The face of this target that the binder must cover mixes two kinds of chemistry. Greasy side chains lie beside a strand edge whose backbone can still form hydrogen bonds, and acidic and basic residues are scattered among them. A binder has to fill the greasy parts, pair with the open backbone, and avoid setting like charges against each other.

The target is a bacterial Pleckstrin homology domain-containing protein from Actinomycetota, and the binder is an antibody Fv with a heavy chain (HC) and a light chain (LC). Every structure and every binding outcome below is inferred by computation; none has been measured. Residues are numbered sequentially along each chain as shown. Each step tests one or more swaps on the parent sequence, the best design so far.

Target sequence: MATITLHDGILAVRFTRFEKLAGLVRDLAVPVSSIVAARVEPDGLRAVRGLRAPGLGLPFVRKIGTWRSRAGSSLVSVRRGQPALVLNLTGAKYRQVVVGLDDPASYVDRLQV

Starting parent sequence, HC and LC: VH: QVQLVQSGAEVKKPGSSVKVSCKASGGSINDFVISWVRQAPGQGLEWMGWILPKYDLTNYAQKFQGRVIITADESSNTAYMELNSLKSEDTAVYYCAKHEYKEIPITIPDESTPLDIWGQGTMVTVSS VL: DIVLTQTPLSLPVSLGDQASISCRSSQSLLHSNGYTYIHWYLQKPGQSPKLLIYKVSNRYSGVPDRFSGSGSGTDFTLKISRVEAEDLGVYFCSQSLPEMRFTFGAGTKLELK

This is the structural model for those sequences.
Amino acid sequence: MATITLHDGILAVRFTRFEKLAGLVRDLAVPVSSIVAARVEPDGLRAVRGLRAPGLGLPFVRKIGTWRSRAGSSLVSVRRGQPALVLNLTGAKYRQVVVGLDDPASYVDRLQV
Amino acid sequence: QVQLVQSGAEVKKPGSSVKVSCKASGGSINDFVISWVRQAPGQGLEWMGWILPKYDLTNYAQKFQGRVIITADESSNTAYMELNSLKSEDTAVYYCAKHEYKEIPITIPDESTPLDIWGQGTMVTVSS
Amino acid sequence: DIVLTQTPLSLPVSLGDQASISCRSSQSLLHSNGYTYIHWYLQKPGQSPKLLIYKVSNRYSGVPDRFSGSGSGTDFTLKISRVEAEDLGVYFCSQSLPEMRFTFGAGTKLELK
Repeated sequence: MATITLHDGILAVRFTRFEKLAGLVRDLAVPVSSIVAARVEPDGLRAVRGLRAPGLGLPFVRKIGTWRSRAGSSLVSVRRGQPALVLNLTGAKYRQVVVGLDDPASYVDRLQV
Repeated sequence: QVQLVQSGAEVKKPGSSVKVSCKASGGSINDFVISWVRQAPGQGLEWMGWILPKYDLTNYAQKFQGRVIITADESSNTAYMELNSLKSEDTAVYYCAKHEYKEIPITIPDESTPLDIWGQGTMVTVSS
Repeated sequence: DIVLTQTPLSLPVSLGDQASISCRSSQSLLHSNGYTYIHWYLQKPGQSPKLLIYKVSNRYSGVPDRFSGSGSGTDFTLKISRVEAEDLGVYFCSQSLPEMRFTFGAGTKLELK
């Protein structure tokens, strides 16, 4: 399961080895100032939009990787039955980050976006 | 014990570039944020930017944006600062300094010590 | 950019005197995480700066207890209860907000009368 850390105004998204291999993704760090919105999506699988780049996309089960759309790319790691933290970014490689977490609401409160 | 050892003094002509190195020992550079701070003779301290080598993430002071390039090489455990288009007012001692970077849950107290270890400084003289 | 204004710029003392140095910030240095990001450094002649106090009042390892920091919001003070010869040099306040974008005060030279 991916994890999120916040230290000295830097938010980092850490993927497990499995997620990196299956989703062809790397760990990401962004300044908090690049986060323009943060929200909870109750069903993380439904938060993912666009066309999947090479990665993992098991319908109704799990999505890991990059999803592309006209609005930009989304970095995704979500699974069935898990809420997700959704971060909208500016000035970054990804327009959006969608990560399944046990308590995404605590991150929204902490980021105060 | 973490130590930062910088490259030696340099004399440069206006319009040229300088690249100063900062080698860490006693710890991995990936556990640090490395800042570069300069001090003109008889003047105060001026922050130039930092790098978080683990993510190759940089942040530059607006004054130096476009002229400074901060990089790191994990295999040599070394950070670099390159300053381009040198002018006489760039004559200064250039320091690297570290800030500990910890990936901890947001609920854990922030006990980090900002810029707690400094290199010995590198004098860069720009003269025609 | 956050501007730090130090006073005085020069502080002549006799050994054994109490010394007090002020630092005023153009903005609050209180972060939403509850910490206040003001720090104090000493630079002795011919040496690199050395950390003395971080986050208002925390003494760095090896710093004598005659050094103390205080303040809140925008107004901060470094005190030395009994000045010793090894305390002579230039004192800088510094802030690390936002996202470790350090700025420094102009410095206060602590020197013998």

Step 1: LC P98W

LC Pro98 sits in CDR-L3 and makes no steady contact with the target. What happens when a large aromatic ring takes its place?

Prediction: the swap is predicted to impair binding, so the parent sequence stays. The model doesn't place Trp98 with confidence, so there are no new contacts to read. One possible reason is that a bulky ring is hard to fit here.

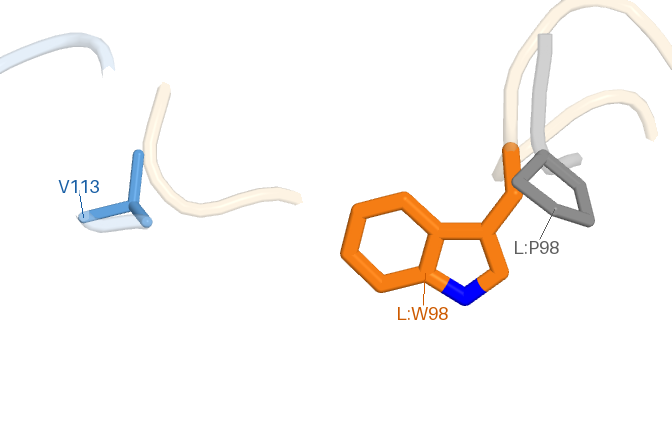
Close-up of LC P98W, with the old side chain gray, the new one orange and the target's Val113 blue. Each close-up shows one of several predicted models, with close polar atoms joined by dashes; the text goes by what most predictions agree on, which may be fewer bonds.

Step 2: HC Y55H + HC S112L

HC Tyr55, in CDR-H2, packs against the target's Ala12, Asp27, Leu28 and Ala29. HC Ser112, in CDR-H3, only grazes target His7 and Asp8. Can a smaller, more polar ring at 55 and a greasy side chain at 112 serve as well?

Prediction: the pair is disfavored by the calculation, and the parent sequence is kept. Neither new side chain has a dependable modelled position. Histidine offers less greasy surface than tyrosine, which may matter, but the two swaps can't be separated.

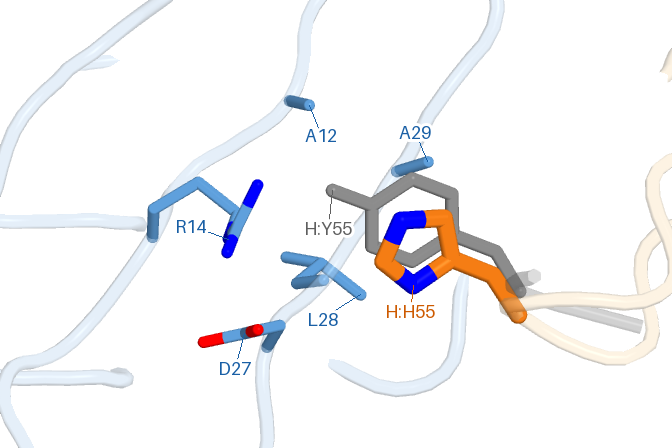
Close-up of HC Y55H laid onto the earlier design's pose, with target Ala12, Arg14, Asp27, Leu28 and Ala29.

Step 3: LC H31Q

LC His31, in CDR-L1, has no steady target contact. Does it matter if a neutral amide replaces its ring?

Prediction: the swap is predicted to boost binding by a large margin, and it joins the parent sequence. Gln31 doesn't touch the target steadily either. The modelled changes are in CDR-H3: the backbones of HC Glu100 and Lys102 now hydrogen-bond to target His7, and Lys102 also packs there. HC His99 loses its hydrogen bond to target Asp8, while HC Asp110 no longer crowds that acid with like charge. The contacts don't show how residue 31 would cause this.

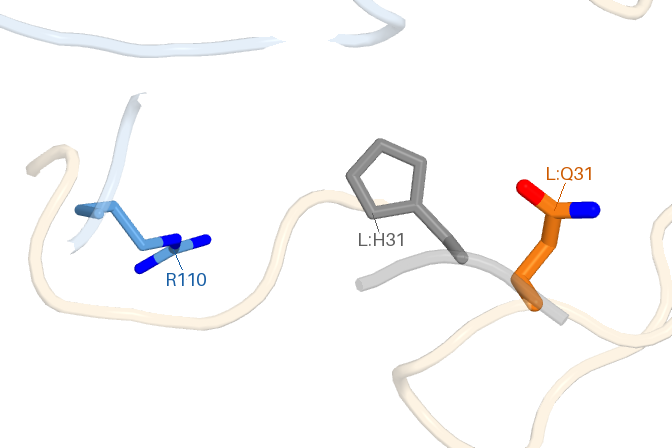
Close-up of LC H31Q, with target Arg110.

Step 4: HC I104K + HC I108E

Both residues are in CDR-H3 and meet the target through their backbones, Ile104 pairing with the backbone of Leu6 and Ile108 hydrogen-bonding to Arg110. What if both greasy side chains become charged?

Prediction: the calculation favors this pair, which enters the parent sequence. Both backbone bonds survive. HC Glu103 gains a hydrogen bond to target Thr5 but no longer packs on Arg14, and Lys102 stops packing on His7. Since the backbones do the bonding, charged side chains may simply be tolerated here; which swap helps is unknown.

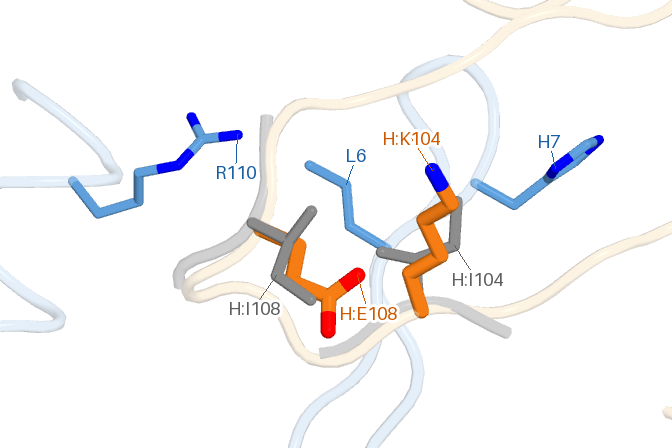
Close-up of HC I104K and HC I108E, with target Leu6, His7 and Arg110.

Step 5: HC K102I + LC E99G

HC Lys102 hydrogen-bonds to target His7 through its backbone. LC Glu99, in CDR-L3, packs on Gly9, Pro31 and Ser33, and its side chain hydrogen-bonds to Ser33 and to the backbone of Val32 and Ser33. What follows if one loses its charge and the other its whole side chain?

Prediction: together the swaps are predicted to diminish binding, so they are dropped. Ile102 keeps the backbone bond. Gly99 keeps only a backbone pairing with Asp8. The missing carboxylate is a plausible cause, though this pair alone can't prove it.

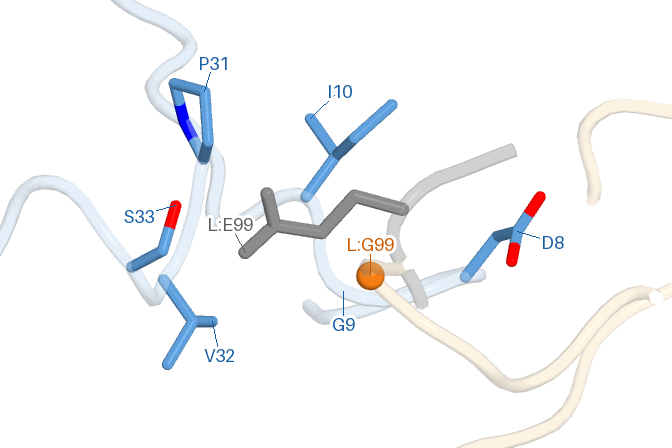
Close-up of LC E99G, with target Asp8, Gly9, Ile10, Pro31, Val32 and Ser33.

Step 6: LC M100R

LC Met100, in CDR-L3, packs on target Asp8 and Ile10. Could a long, positively charged side chain do better beside that acid?

Prediction: M100R is disfavored by the calculation, and the parent sequence stands. Arg100 finds no steady contact, not even with Asp8. HC Leu57 gains packing on Val30, but HC Glu103 loses its hydrogen bond to Thr5. Arginine's charge probably suits the greasy contact with Ile10 poorly.

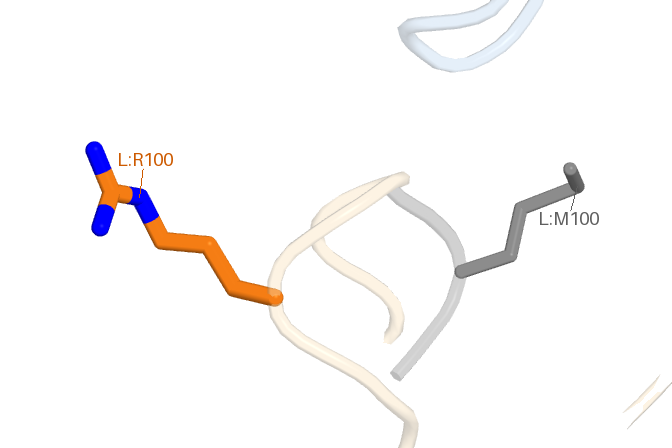
Close-up of LC M100R, the old binder laid onto the new pose, with no target residue close enough to be drawn.

Step 7: HC Y101W + HC E103R

HC Tyr101 packs on target His7. HC Glu103 packs on and hydrogen-bonds to Thr5, and forms a salt bridge with Arg14. What do a larger ring at 101 and a reversed charge at 103 do?

Prediction: the pair is predicted to impair binding severely, and neither swap is kept. Neither new side chain is placed reliably. Arginine at 103 would swap attraction to target Arg14 for repulsion, a likely contributor, but Y101W may share the blame.

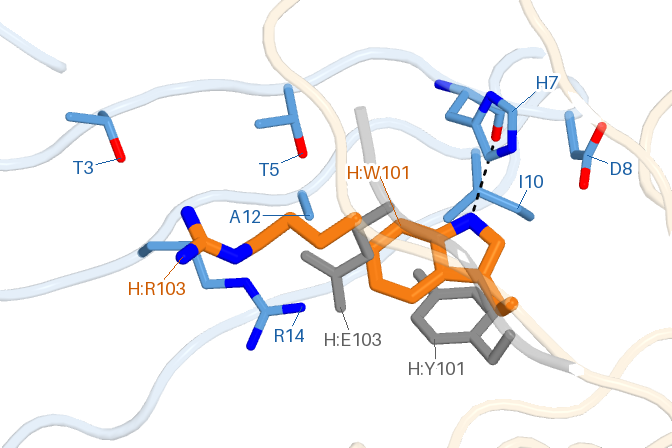
Close-up of HC E103R and HC Y101W, with target Thr3, Thr5, His7, Asp8, Ile10, Ala12 and Arg14.

Step 8: HC D110P + LC M100L

HC Asp110, in CDR-H3, packs on target Leu6 and Asp8, and its side chain hydrogen-bonds to the backbone of Asp8 and Gly9. LC Met100 still packs on Asp8 and Ile10. Can proline and leucine stand in for them?

Prediction: this pair is strongly disfavored by the calculation, leaving the parent sequence as it was. Pro110 merely brushes Leu6 and Arg110, while Leu100 keeps Asp8 but loses Ile10. Proline has no carboxylate to bond with the target backbone, which probably accounts for part of the loss.

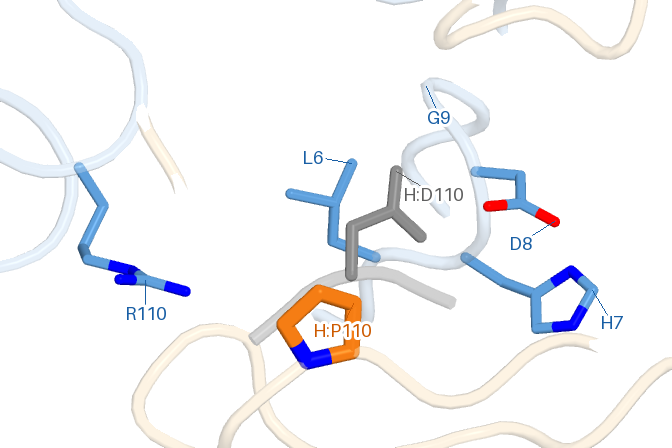
Close-up of HC D110P, with target Leu6, His7, Asp8, Gly9 and Arg110.

Step 9: HC L57M + HC Y101F

HC Leu57, in CDR-H2, packs on target Ile10, Ala29 and Pro31, and HC Tyr101 packs on His7. How much changes when each gives way to a close relative?

Prediction: binding is expected to stay about the same, so the parent sequence isn't replaced. Met57 keeps its contacts and adds Val30; Phe101 keeps His7 and adds Ile10. Both swaps preserve greasy character, which fits the even result.

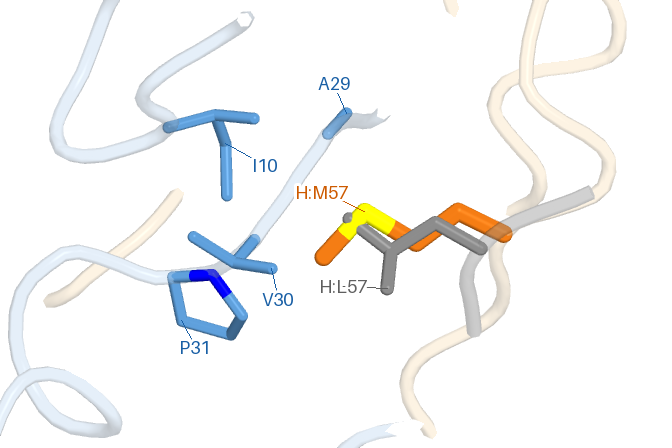
Close-up of HC L57M, with target Ile10, Ala29, Val30 and Pro31.

Step 10: LC E99G

Here the glycine swap from step 5 is tried alone. LC Glu99 still packs on Gly9, Pro31 and Ser33 and bonds to Val32 and Ser33. Is it enough by itself to change the outcome?

Prediction: alone, E99G is predicted to diminish binding, and Glu99 remains. Only the backbone pairing with Asp8 is left at this position, and HC Glu103 loses its bond to Thr5. The lost carboxylate bonds are the likeliest reason.

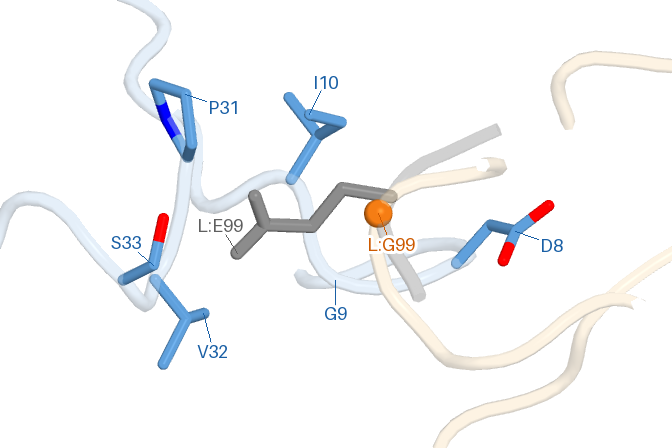
Close-up of LC E99G as a single swap, with target Asp8, Gly9, Ile10, Pro31, Val32 and Ser33.

Step 11: HC V33A + HC H99N

HC Val33, in CDR-H1, has no steady target contact, and HC His99, in CDR-H3, only skims His7 and Asp8. Do smaller side chains at these quiet positions matter?

Prediction: the pair is predicted to improve binding and becomes part of the parent sequence. Ala33 still has no steady contact, and Asn99 just skims His7. Elsewhere, LC Ser96 gains a hydrogen bond to Asp8 and LC Glu99 reaches Ile10, while HC Leu57 and LC Met100 lose Ile10. These mixed changes don't clearly explain the gain.

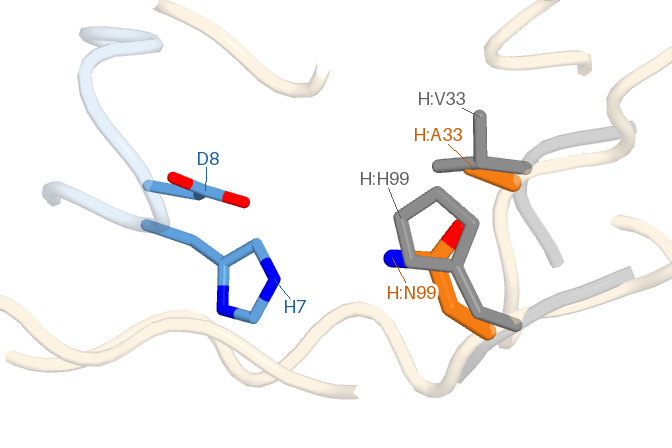
Close-up of HC H99N and HC V33A, with target His7 and Asp8.

Step 12: HC Y55E + HC Y101F

HC Tyr55 still packs on target Ala12, Asp27, Leu28 and Ala29; HC Tyr101 packs on His7 and Ile10. Can an acid at 55 profit from nearby Arg14?

Prediction: the pair is predicted to impair binding badly, and the parent sequence holds. Glu55 does form a salt bridge with Arg14, but of its packing only Ala29 remains. Phe101 keeps both its contacts. The lost aromatic packing at 55 probably outweighs the new charge pair.

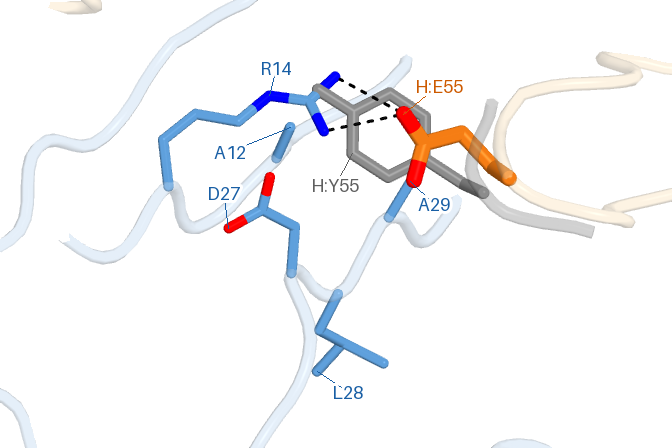
Close-up of HC Y55E, with target Ala12, Arg14, Asp27, Leu28 and Ala29.

Step 13: HC E100P + HC K102H + LC P98W

HC Glu100 and Lys102 each hydrogen-bond to target His7 through the backbone. LC Pro98 has no steady contact; its tryptophan swap returns from step 1, now in changed company. What does the trio do?

Prediction: the trio is favored by the calculation and enters the parent sequence. Pro100 loses its backbone bond, His102 keeps its own, and Trp98 lightly touches Asp8. LC Met100 gains a backbone bond to Asp8, while Ser96 loses its bond there. The contacts don't reveal which swap helps.

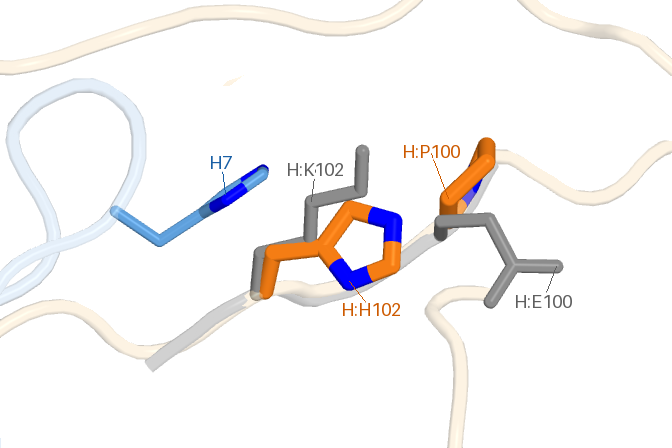
Close-up of HC K102H and HC E100P, with target His7.

Step 14: HC Y101Q + HC D110E

HC Tyr101 packs on target His7. HC Asp110 packs on Leu6 and Asp8 and bonds to the backbone of Asp8 and Gly9. Will an amide at 101 and a longer acid at 110 hold on?

Prediction: binding is predicted to fall sharply, so both swaps are left out. Gln101 scarcely meets His7. Glu110 keeps a bond to the backbone of Asp8 but loses Gly9, and its charge now lies close to that of Asp8. Lost aromatic packing and acid-acid repulsion may both contribute.

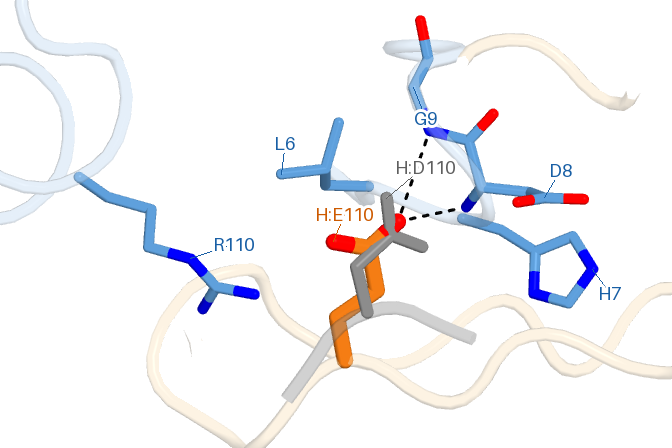
Close-up of HC D110E, with target Leu6, His7, Asp8, Gly9 and Arg110.

Step 15: HC Y55N + HC K104N + LC E99N

HC Tyr55 packs on its usual four target residues, HC Lys104 pairs with the backbone of Leu6, and LC Glu99 packs on Gly9, Ile10 and Pro31 while bonding to Asp8, Val32 and Ser33. Can asparagine replace all three?

Prediction: the trio is heavily disfavored by the calculation and isn't adopted. None of the asparagines has a trustworthy modelled position. Asparagine lacks both tyrosine's ring and glutamate's charge, a reasonable but unseparated explanation.

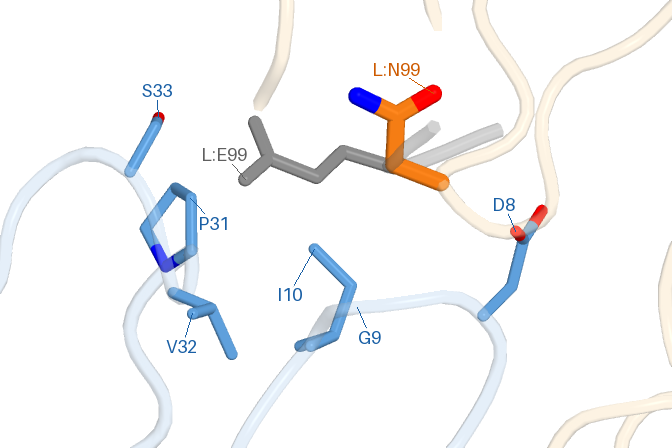
Close-up of LC E99N laid onto the earlier design's pose, with target Asp8, Gly9, Ile10, Pro31, Val32 and Ser33.

Step 16: HC N99S + HC E108I

HC Asn99 only skims target His7, and HC Glu108 hydrogen-bonds to Arg110 through its backbone. Does it matter if 99 shrinks and 108 returns to isoleucine?

Prediction: the pair is predicted to diminish binding, and the parent sequence is unchanged. Neither new residue has a steady contact, and HC Ser112 stops packing on Asp8. The bond to Arg110 is gone, yet Ile108 made it before step 4, so side-chain identity alone doesn't explain the loss.

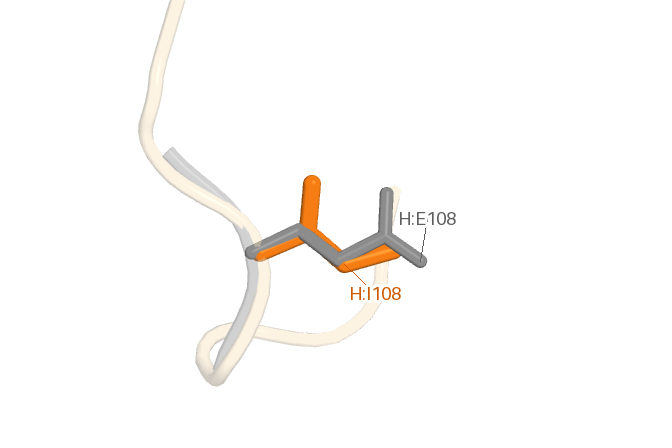
Close-up of HC E108I, with no target residue close enough to be drawn.

The best design

The parent sequence from step 13 is the overall best, predicted to bind far better than the start. It carries HC V33A + H99N + E100P + K102H + I104K + I108E and LC H31Q + P98W.

Final sequence, HC and LC: VH: QVQLVQSGAEVKKPGSSVKVSCKASGGSINDFAISWVRQAPGQGLEWMGWILPKYDLTNYAQKFQGRVIITADESSNTAYMELNSLKSEDTAVYYCAKNPYHEKPITEPDESTPLDIWGQGTMVTVSS VL: DIVLTQTPLSLPVSLGDQASISCRSSQSLLQSNGYTYIHWYLQKPGQSPKLLIYKVSNRYSGVPDRFSGSGSGTDFTLKISRVEAEDLGVYFCSQSLWEMRFTFGAGTKLELK

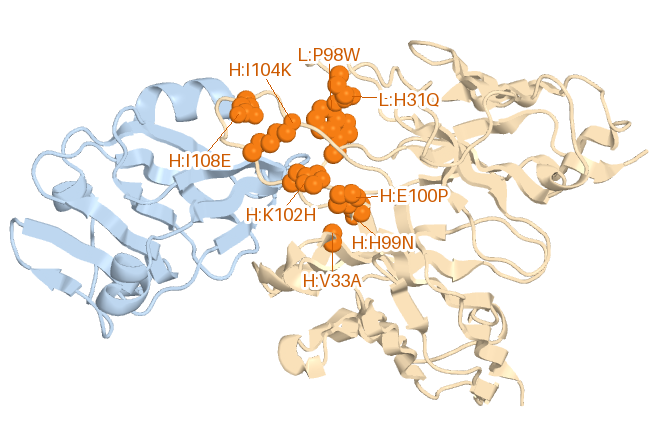
The whole final complex, target pale blue and binder pale orange, with side chains that differ from the start as orange spheres.

What this target wants from a binder

The predictions favor an acid at LC 99, where glutamate bonds to target Val32 and Ser33; glycine alone costs predicted binding. They also favor aspartate at HC 110, bonding to the backbone of Asp8 and Gly9, though proline and glutamate were each tried there only alongside another swap.

For the greasy patch, they favor a large aromatic at HC 55: histidine, glutamate and asparagine all sit in losing combinations. Leucine or methionine seems to suit HC 57, and methionine suits LC 100 better than arginine. At HC 101, tyrosine packs on His7 and phenylalanine looks tolerable, while tryptophan and glutamine appear only in poor pairs.

Along the strand edge, the backbones of HC 102, 104 and 108 do the bonding, so their side chains have more freedom, though not unlimited freedom. Best avoided are a positive charge at HC 103, facing Arg14, and the loss of the carboxylate at LC 99. Swaps away from direct contact, such as LC H31Q, can still shift the prediction greatly, and LC P98W shows that a swap disfavored in one parent sequence can belong to a favored combination in another.